Mutating a nanobody against a blue copper protein-like target

The target was a blue copper protein-like sequence from Caryophyllales: MNKKLSTIAISYITILIYLGYAQVISSKVYTVGDNHGWGPGNDYSKWAKGKTFYKGDILVFHYAEGYSVDEVDAKRFKKCDSTYSLYSATDGNSSITLKKSGVHYFIGGLFNECSQGMNLTLTVN

The starting nanobody, numbered sequentially along its chain, was: QVQLVESGGGLVQPGGSLRLSCAASGFIFSIKTEYWVRQAPGKGPEWLSHMNVETGDTKYTDSVKGRFTISRDNAKNTLYLQMNSLKPDDTAVYYCVAIVLTGYYVRYWGQGTQVTVSS

Backbone model:
Amino acid sequence: MNKKLSTIAISYITILIYLGYAQVISSKVYTVGDNHGWGPGNDYSKWAKGKTFYKGDILVFHYAEGYSVDEVDAKRFKKCDSTYSLYSATDGNSSITLKKSGVHYFIGGLFNECSQGMNLTLTVN
Amino acid sequence: QVQLVESGGGLVQPGGSLRLSCAASGFIFSIKTEYWVRQAPGKGPEWLSHMNVETGDTKYTDSVKGRFTISRDNAKNTLYLQMNSLKPDDTAVYYCVAIVLTGYYVRYWGQGTQVTVSS
């Protein structure tokens, strides 16, 4: 009886390890800010805390009309400067694939939303 | 490498109409999105309307829906804002903005055109 239960438990552990491995190699989709979405007055460093990002993962931004999402370099992030960006969208629903490892910077770049908390830094493994 | 020139502003009475134009020149084939922004005296800037240049899709802020119409003459590379039923609260400098993709996304702003709605 104990041998049969141990065999079943080992099989479940093997399946869980396999599912965990498969989950690590597949892309994850993250909705930035979850149900709160992308906008001023949120704390996106808190949203990112405890999450691990890998190349191929997708960020989805949902935001009201009159906002934007811009991906910028470190220098422009510090200045909240969207004059030149690696990516820019204003359509209210944007998906961005994380293609490179390292630190990525996102701002609300239409007006002063970045300085009002509409900014995100994350590291891609 | 893109220049935007607004025109068509002026003084108009409440209830009147104006049509603003924004003529684009330079690397115009790379323009992805164009939109109108206004800034009233003592207020922050306000996004009004945008157009996806490839699809023609348009969107408007609530305060101008039904009164303002964005349109584009692609042959002339000119964006328009038809403004009807104008109110004193519409008094502002109106700017045309283009988002251009030539390797990076770059925003270009026009110089602005003044609209004054007063009796």
């Amino acid at each position: 009886m104990n041998k049969k239960l141990s065999t079943i438990a080992i099989s479940y552990i093997t399946i869980l390890i396999y599912l965990g491995y498969a989950q690590v190699i597949s892309s994850k989709v993250y909705t930035v800010g979850d149900n709160h979405g992308w906008g001023p007055g949120n704390d996106y460093s808190k949203w990112a805390k405890g999450k691990t990002f890998y190349k191929g993962d997708i960020l989805v931004f949902h935001y009201a009309e009159g906002y934007s999402v811009d991906e910028v370099d470190a220098k422009r992030f510090k200045k909240c400067d969207s004059t030149y960006s690696l990516y820019s969208a204003t359509d209210g629903n944007s998906s961005i694939t994380l293609k490179k490892s390292g630190v990525h910077y996102f701002i609300g770049g239409l007006f002063n939303e970045c300085s009002q908390g509409m900014n995100l830094t994350l590291t891609v493994n | 490498q893109v220049q935007l020139v607004e025109s068509g502003g002026g003084l108009v009475q409440p209830g009147g109409s104006l049509r603003l134009s924004c003529a684009a020149s330079g690397f115009i084939f790379s323009i992805k999105t164009e939109y109108w922004v206004r800034q009233a005296p003592g207020k922050g800037p306000e996004w009004l309307s945008h157009m996806n240049v490839e699809t023609g899709d348009t969107k408007y802020t609530d305060s101008v829906k039904g009164r303002f119409t964005i349109s584009r003459d692609n042959a002339k590379n000119t964006l328009y804002l038809q403004m009807n039923s104008l109110k004193p609260d519409d008094t502002a400098v109106y700017y045309c903005v283009a988002i251009v993709l030539t390797g990076y996304y770059v925003r270009y702003w026009g110089q602005g055109t003044q609209v004054t709605v007063s009796s």

All structures and outcomes below were predicted by a model, and none was verified by measurement.

The first variant put Y35T in the binder's CDR1 and Y105T in its CDR3. The starting design, serving as the reference, could not be placed reliably on the target, so neither tyrosine had known partners. The predicted outcome was a loss of binding. The variant could not be placed either, so the cost of removing two aromatic rings was only a guess at the cause.

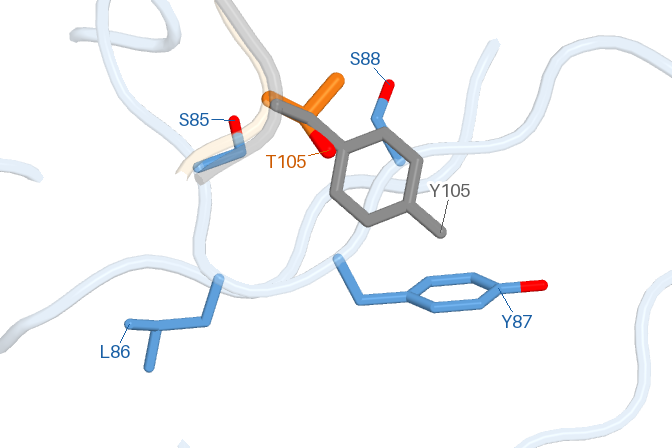
Binder Y105T beside target S85, L86, Y87 and S88, with the old side chain gray, the new one orange and target residues blue. Here and below, any dashes link polar atoms that lie close in one sampled model; the description keeps to bonds found in a majority of the models.

Next came K59Q in CDR2 with I99L and R107F in CDR3. Judged against the reference, they diminished modelled binding. Two positive charges were gone, but without a dependable pose no contact could explain the result.

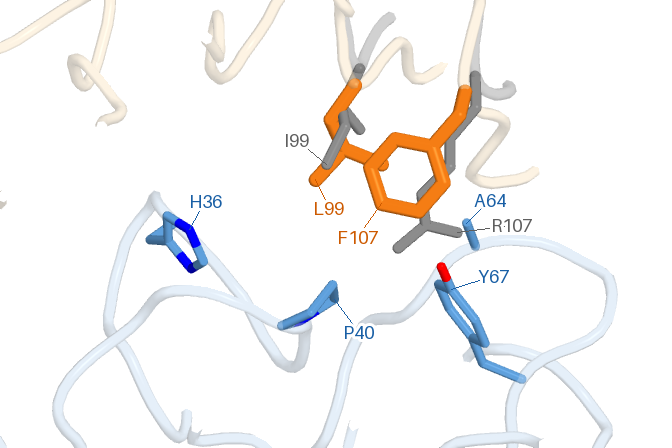
Binder R107F and I99L near target H36, P40, A64 and Y67, with the old binder laid onto the new pose.

Y104R and Y105R replaced adjacent CDR3 tyrosines with arginines. Binding dropped, according to the model. The placement stayed uncertain, though long, charged side chains may have suited this stretch poorly.

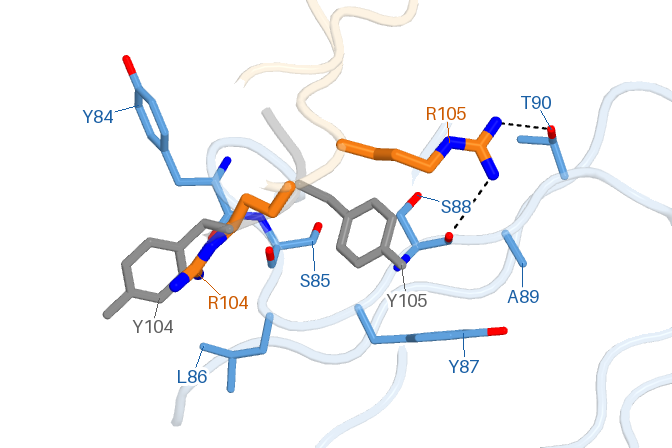
Binder Y104R and Y105R beside target Y84 through T90.

Another variant combined H50F in CDR2 with Y104V and Y105F. Of the two designs, the reference was the better predicted binder. Making these positions more hydrophobic did not settle the pose, even with a ring kept at 105.

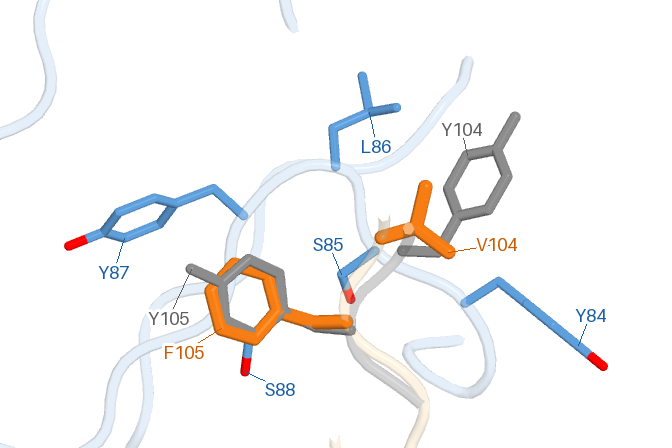
Binder Y104V and Y105F beside target Y84 through S88.

K59H and Y105I exchanged a lysine for histidine and a tyrosine for a branched aliphatic residue. Computed binding was worse than that of the reference, with no trustworthy interface to show why.

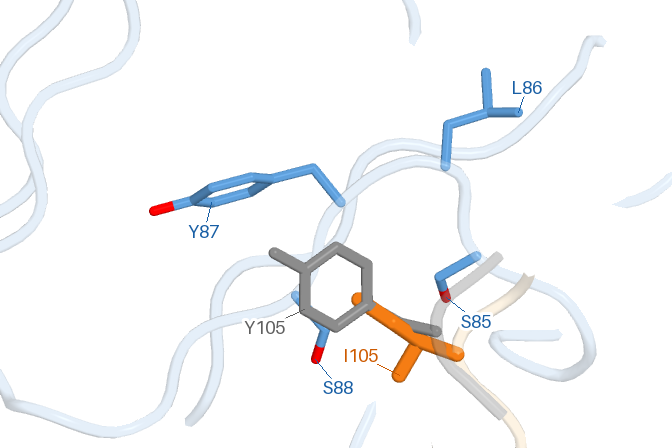
Binder Y105I beside target S85 through S88.

T33I in CDR1 came with K59R and Y105W, removing a hydroxyl, keeping a positive charge and enlarging a ring, respectively. Against the reference, the predicted result was a loss. The pose remained unresolved, and the three effects could not be separated.

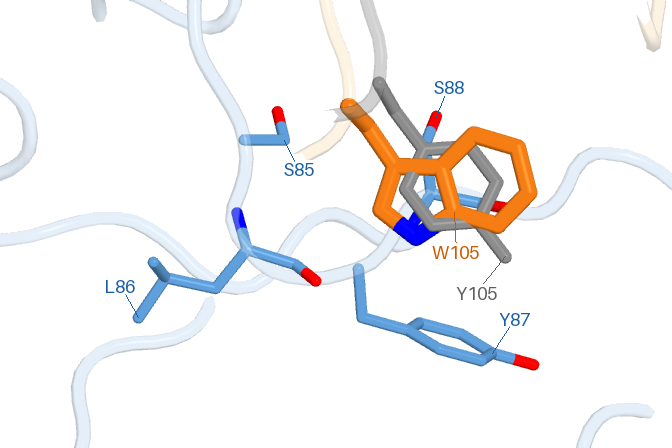
Binder Y105W beside target S85 through S88.

H50Q, Y105D and R107I put an amide in CDR2 and shifted CDR3 toward negative charge. Relative to the reference, they weakened expected binding. The charge shift may have mattered, but there were no reliable contacts to confirm it.

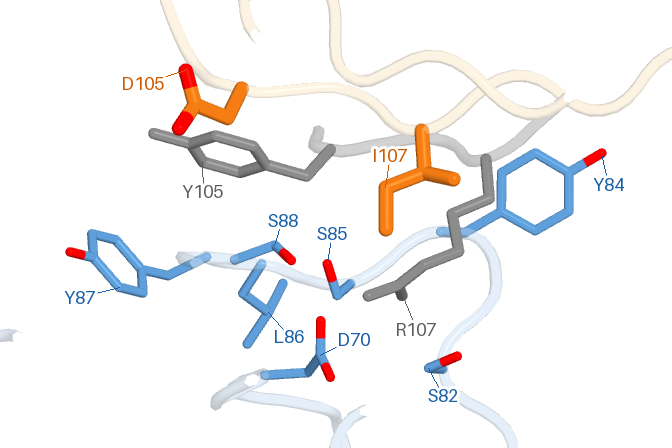
Binder R107I and Y105D with target D70, S82 and Y84 through S88.

I99F and Y105S added a ring at one CDR3 position and removed one at another. Binding fell in the model, and again no clear pose emerged to account for it.

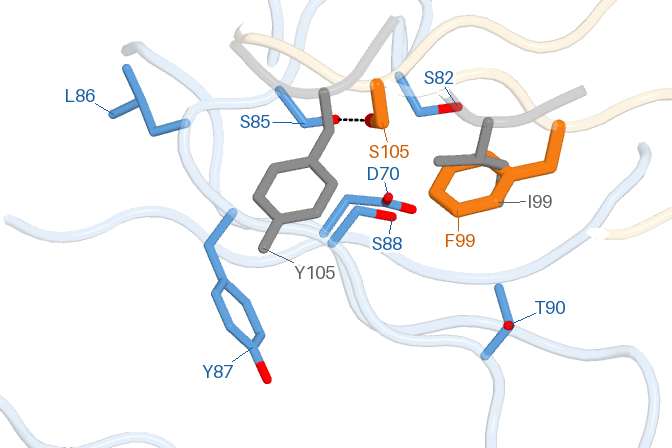
Binder Y105S and I99F with target D70, S82, S85 through S88 and T90.

Y105H and R107D introduced a smaller polar ring and reversed a charge. Between this variant and the reference, the prediction favored the reference, and the placement was still doubtful. Every variant lacking binder Y105 had fared worse, which suggested that the tyrosine was useful, although it had never been mutated alone.

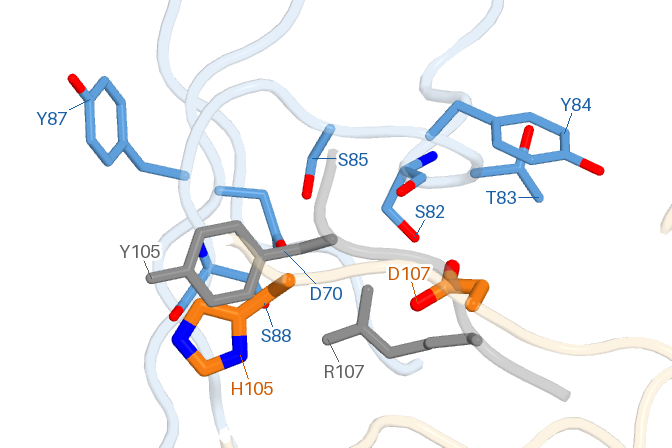
Binder Y105H and R107D with target D70, S82 through S85, Y87 and S88.

I28T made a CDR1 position more polar, while V106I slightly enlarged a CDR3 side chain. Predicted binding was about on par with that of the reference. The pose was still undefined, and the starting design remained the reference.

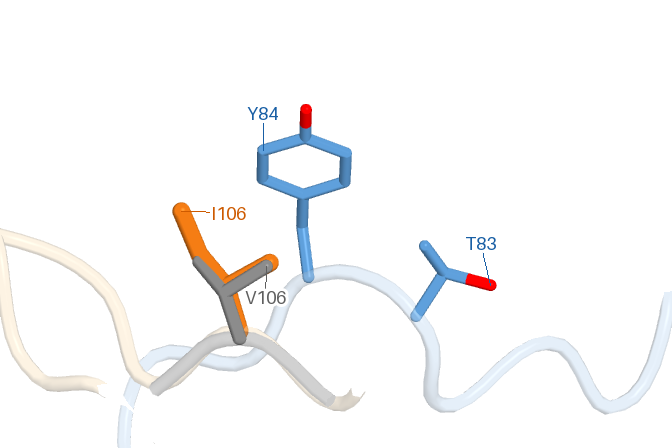
Binder V106I beside target T83 and Y84.

L101I and Y104L, both in CDR3, swapped a leucine for its isomer and a tyrosine for leucine, at positions with no known partners. The predicted outcome was a gain, and this variant became the reference. The nanobody now had a definite pose, with its L104 resting against target Y84 and L86, while I101 made no lasting contact. Leucine plausibly suited that hydrophobic patch on a target strand, though I101 could have helped by shaping the loop.

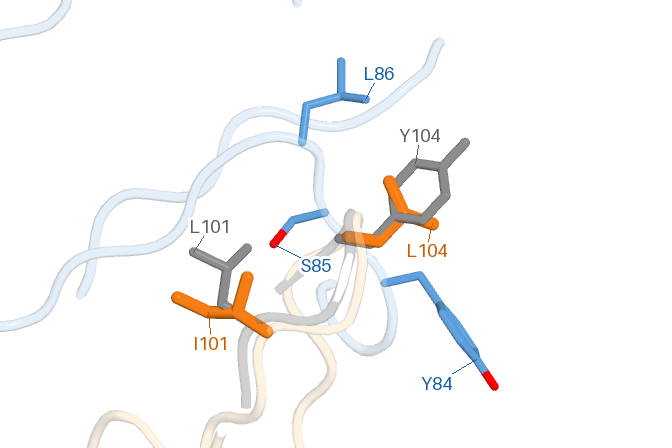
Binder Y104L and L101I with target Y84, S85 and L86.

On that background came D57T and V106G. Binder D57, in CDR2, had no stable contact with the target, whereas V106 lay against target Y84. Judged against the reference, the pair greatly improved modelled binding and was carried forward. T57 found no steady partner, and G106 only grazed target T83 and Y84. Elsewhere, binder T33 gained a hydrogen bond to target T90, binder R107 traded a hydrogen bond to target S88 for one to S68, and binder L104 lost its packing against target Y84. Glycine's flexibility may have let the interface resettle, but removing the charge at 57 could also have contributed.

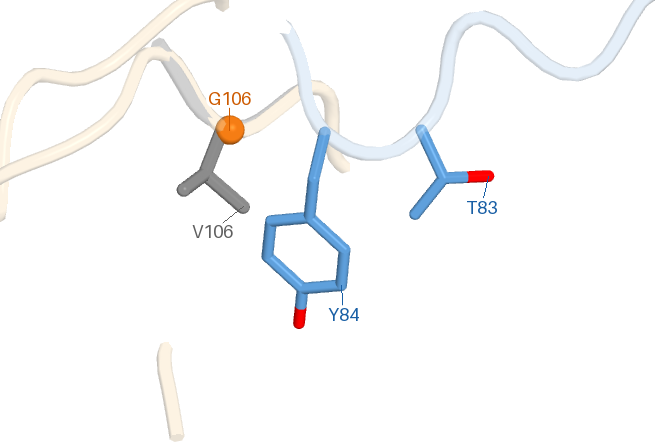
Binder V106G beside target T83 and Y84.

T33D was then paired with E54D in CDR2. Binder T33 had been packed against and hydrogen bonded to target T90, and binder E54 had no persistent partner. Binding dropped sharply, according to the model, and the pose became unreliable. Either a new charge beside target T90 or a shorter side chain in CDR2 might have disturbed the fit, and neither mutation was kept.

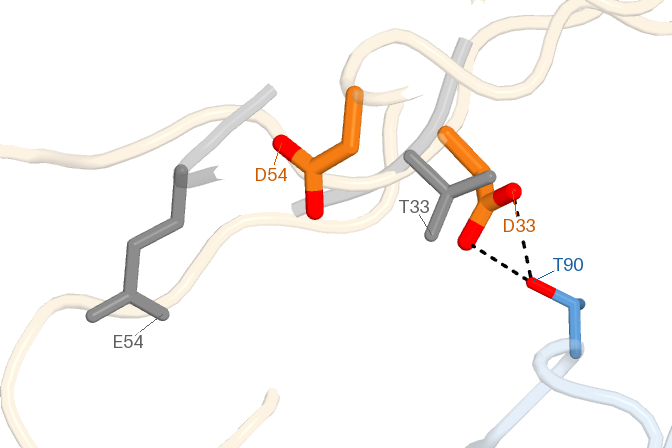
Binder T33D and E54D with target T90.

The next variant combined I28T, T33D and the reversion G106V. In the reference, binder I28 made no steady contact, T33 engaged target T90, and G106 brushed target T83 and Y84. Of the two designs, the variant was by far the better predicted binder, and it became the reference. Binder D33 kept both the hydrogen bond and the packing with target T90, while T28 had no regular partner. Binder V106 and L104 both packed against target Y84 again, and the binder's framework W47 gained a hydrogen bond to the backbone of target E65 and packing against target F111.

Fuller hydrophobic cover of target Y84 and F111 was a likely reason, but no single mutation could take the credit. Aspartate at 33 had now accompanied both a large predicted loss and a large gain, and both removing and restoring V106 had accompanied large gains. Their value evidently could not be read apart from the mutations around them.

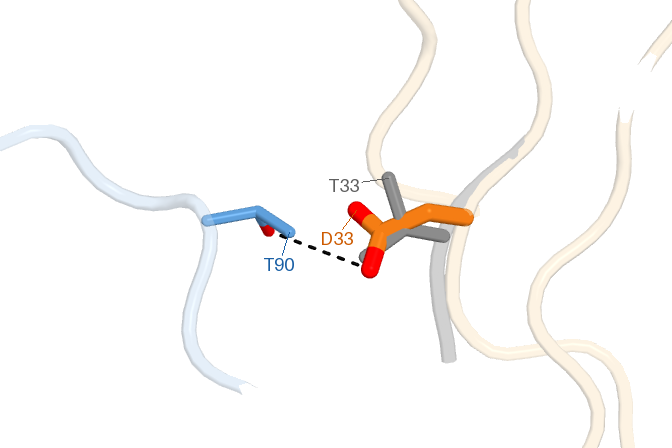
Binder T33D beside target T90.

D33G and L104Y removed the side chain that engaged target T90 and returned tyrosine to the position lying against target Y84 and L86. Computed binding was worse than that of the reference, which stayed in place. Binder Y104 reached the same two residues, but G33 had no stable contact, and W47 lost its bond to the backbone of target E65. Binder Y35 now packed against target T90, and binder H50 and N52 formed hydrogen bonds to target T90 and D91, respectively. These additions apparently did not make up for the missing aspartate, the bulkier ring, or both.

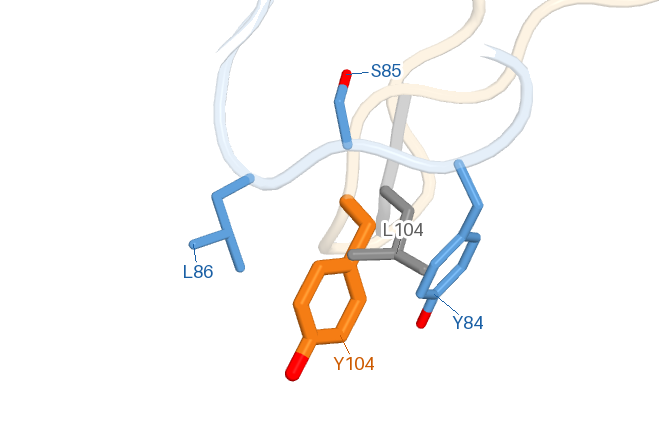
Binder L104Y beside target Y84, S85 and L86.

L104Y was also tried with I99T. Binder I99 had only skimmed target S88 and T90, while L104 sat on target Y84 and L86. Against the reference, the predicted outcome was a large loss, with no reliable pose. Both returns to tyrosine had fared worse, consistent with a preference for leucine at 104. A polar residue at 99 may also have weakened support for CDR3.

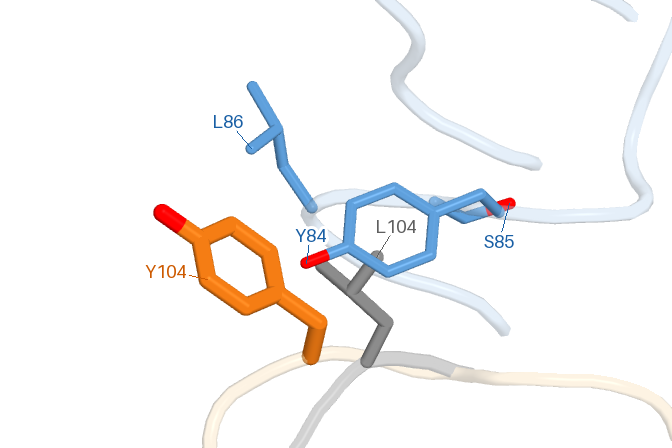
Binder L104Y with target Y84 through L86.

I99H and R107L changed that same lightly touching isoleucine and an arginine with a network of partners. Binder R107 had formed a salt bridge with target D70 and hydrogen bonds to target S68, S82 and the backbone of G109. It also packed against S82 and shared a backbone hydrogen bond with target T83. Judged against the reference, the pair severely diminished predicted binding, and the nanobody could no longer be placed with confidence. Leucine cannot supply arginine's charge or side-chain hydrogen bonds, a likely cause, although H99 may have shared the blame.

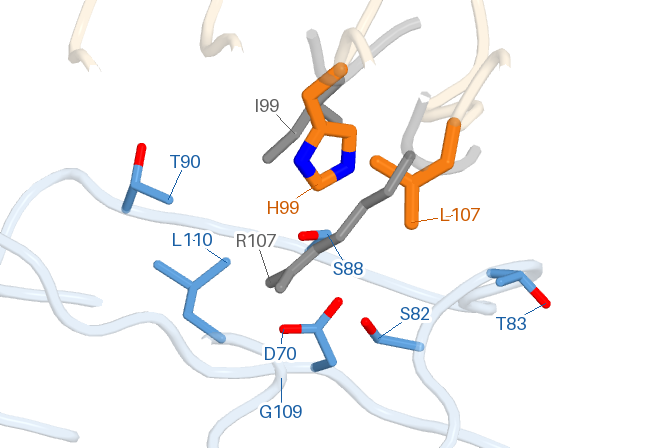
Binder R107L and I99H with target D70, S82, T83, S88, T90, G109 and L110.

The best design overall carried I28T, T33D, D57T, L101I and Y104L. It had a confidently modelled interface and was predicted to bind far better than the start. Its sequence was: QVQLVESGGGLVQPGGSLRLSCAASGFTFSIKDEYWVRQAPGKGPEWLSHMNVETGTTKYTDSVKGRFTISRDNAKNTLYLQMNSLKPDDTAVYYCVAIVITGLYVRYWGQGTQVTVSS

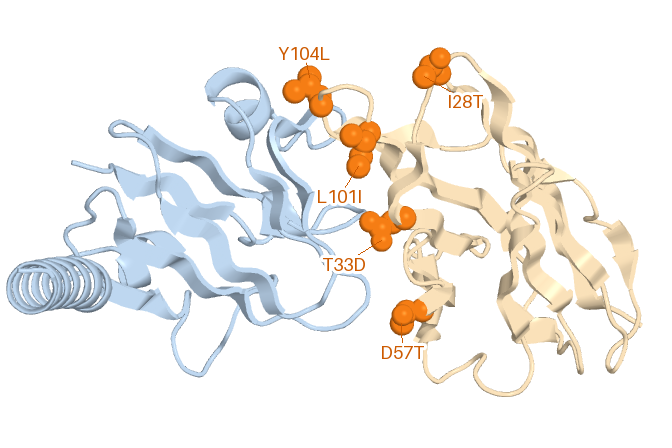
The whole final complex, with the target pale blue, the binder pale orange and the side chains that differ from the start as orange spheres.

For this target, the predictions favored a CDR3 running along the target's S82 to S88 segment, held by backbone hydrogen bonds from binder Y105 to target S85 and from binder R107 to target T83. The preferred loop had leucine at 104 against target Y84 and L86, tyrosine at 105 against target L86, Y87 and S88, and valine at 106 against target Y84. Arginine at 107 matched the acidic and polar site around target D70, S68 and S82.

Outside that loop, the favored design offered hydrogen-bonding residues, K32 and D33, to target T90. Its hydrophobic framework residues V37, P45, W47 and W109 gathered around target F111, with binder Y35 against target L110, binder W47 also against target E65 and G66, and binder K59 against E65. The predictions argued against replacing binder Y105 or R107, returning tyrosine to 104, stripping the side chain from 33, or altering I99 despite its light contact. Because mutations always came in groups, each of these preferences remained an inference.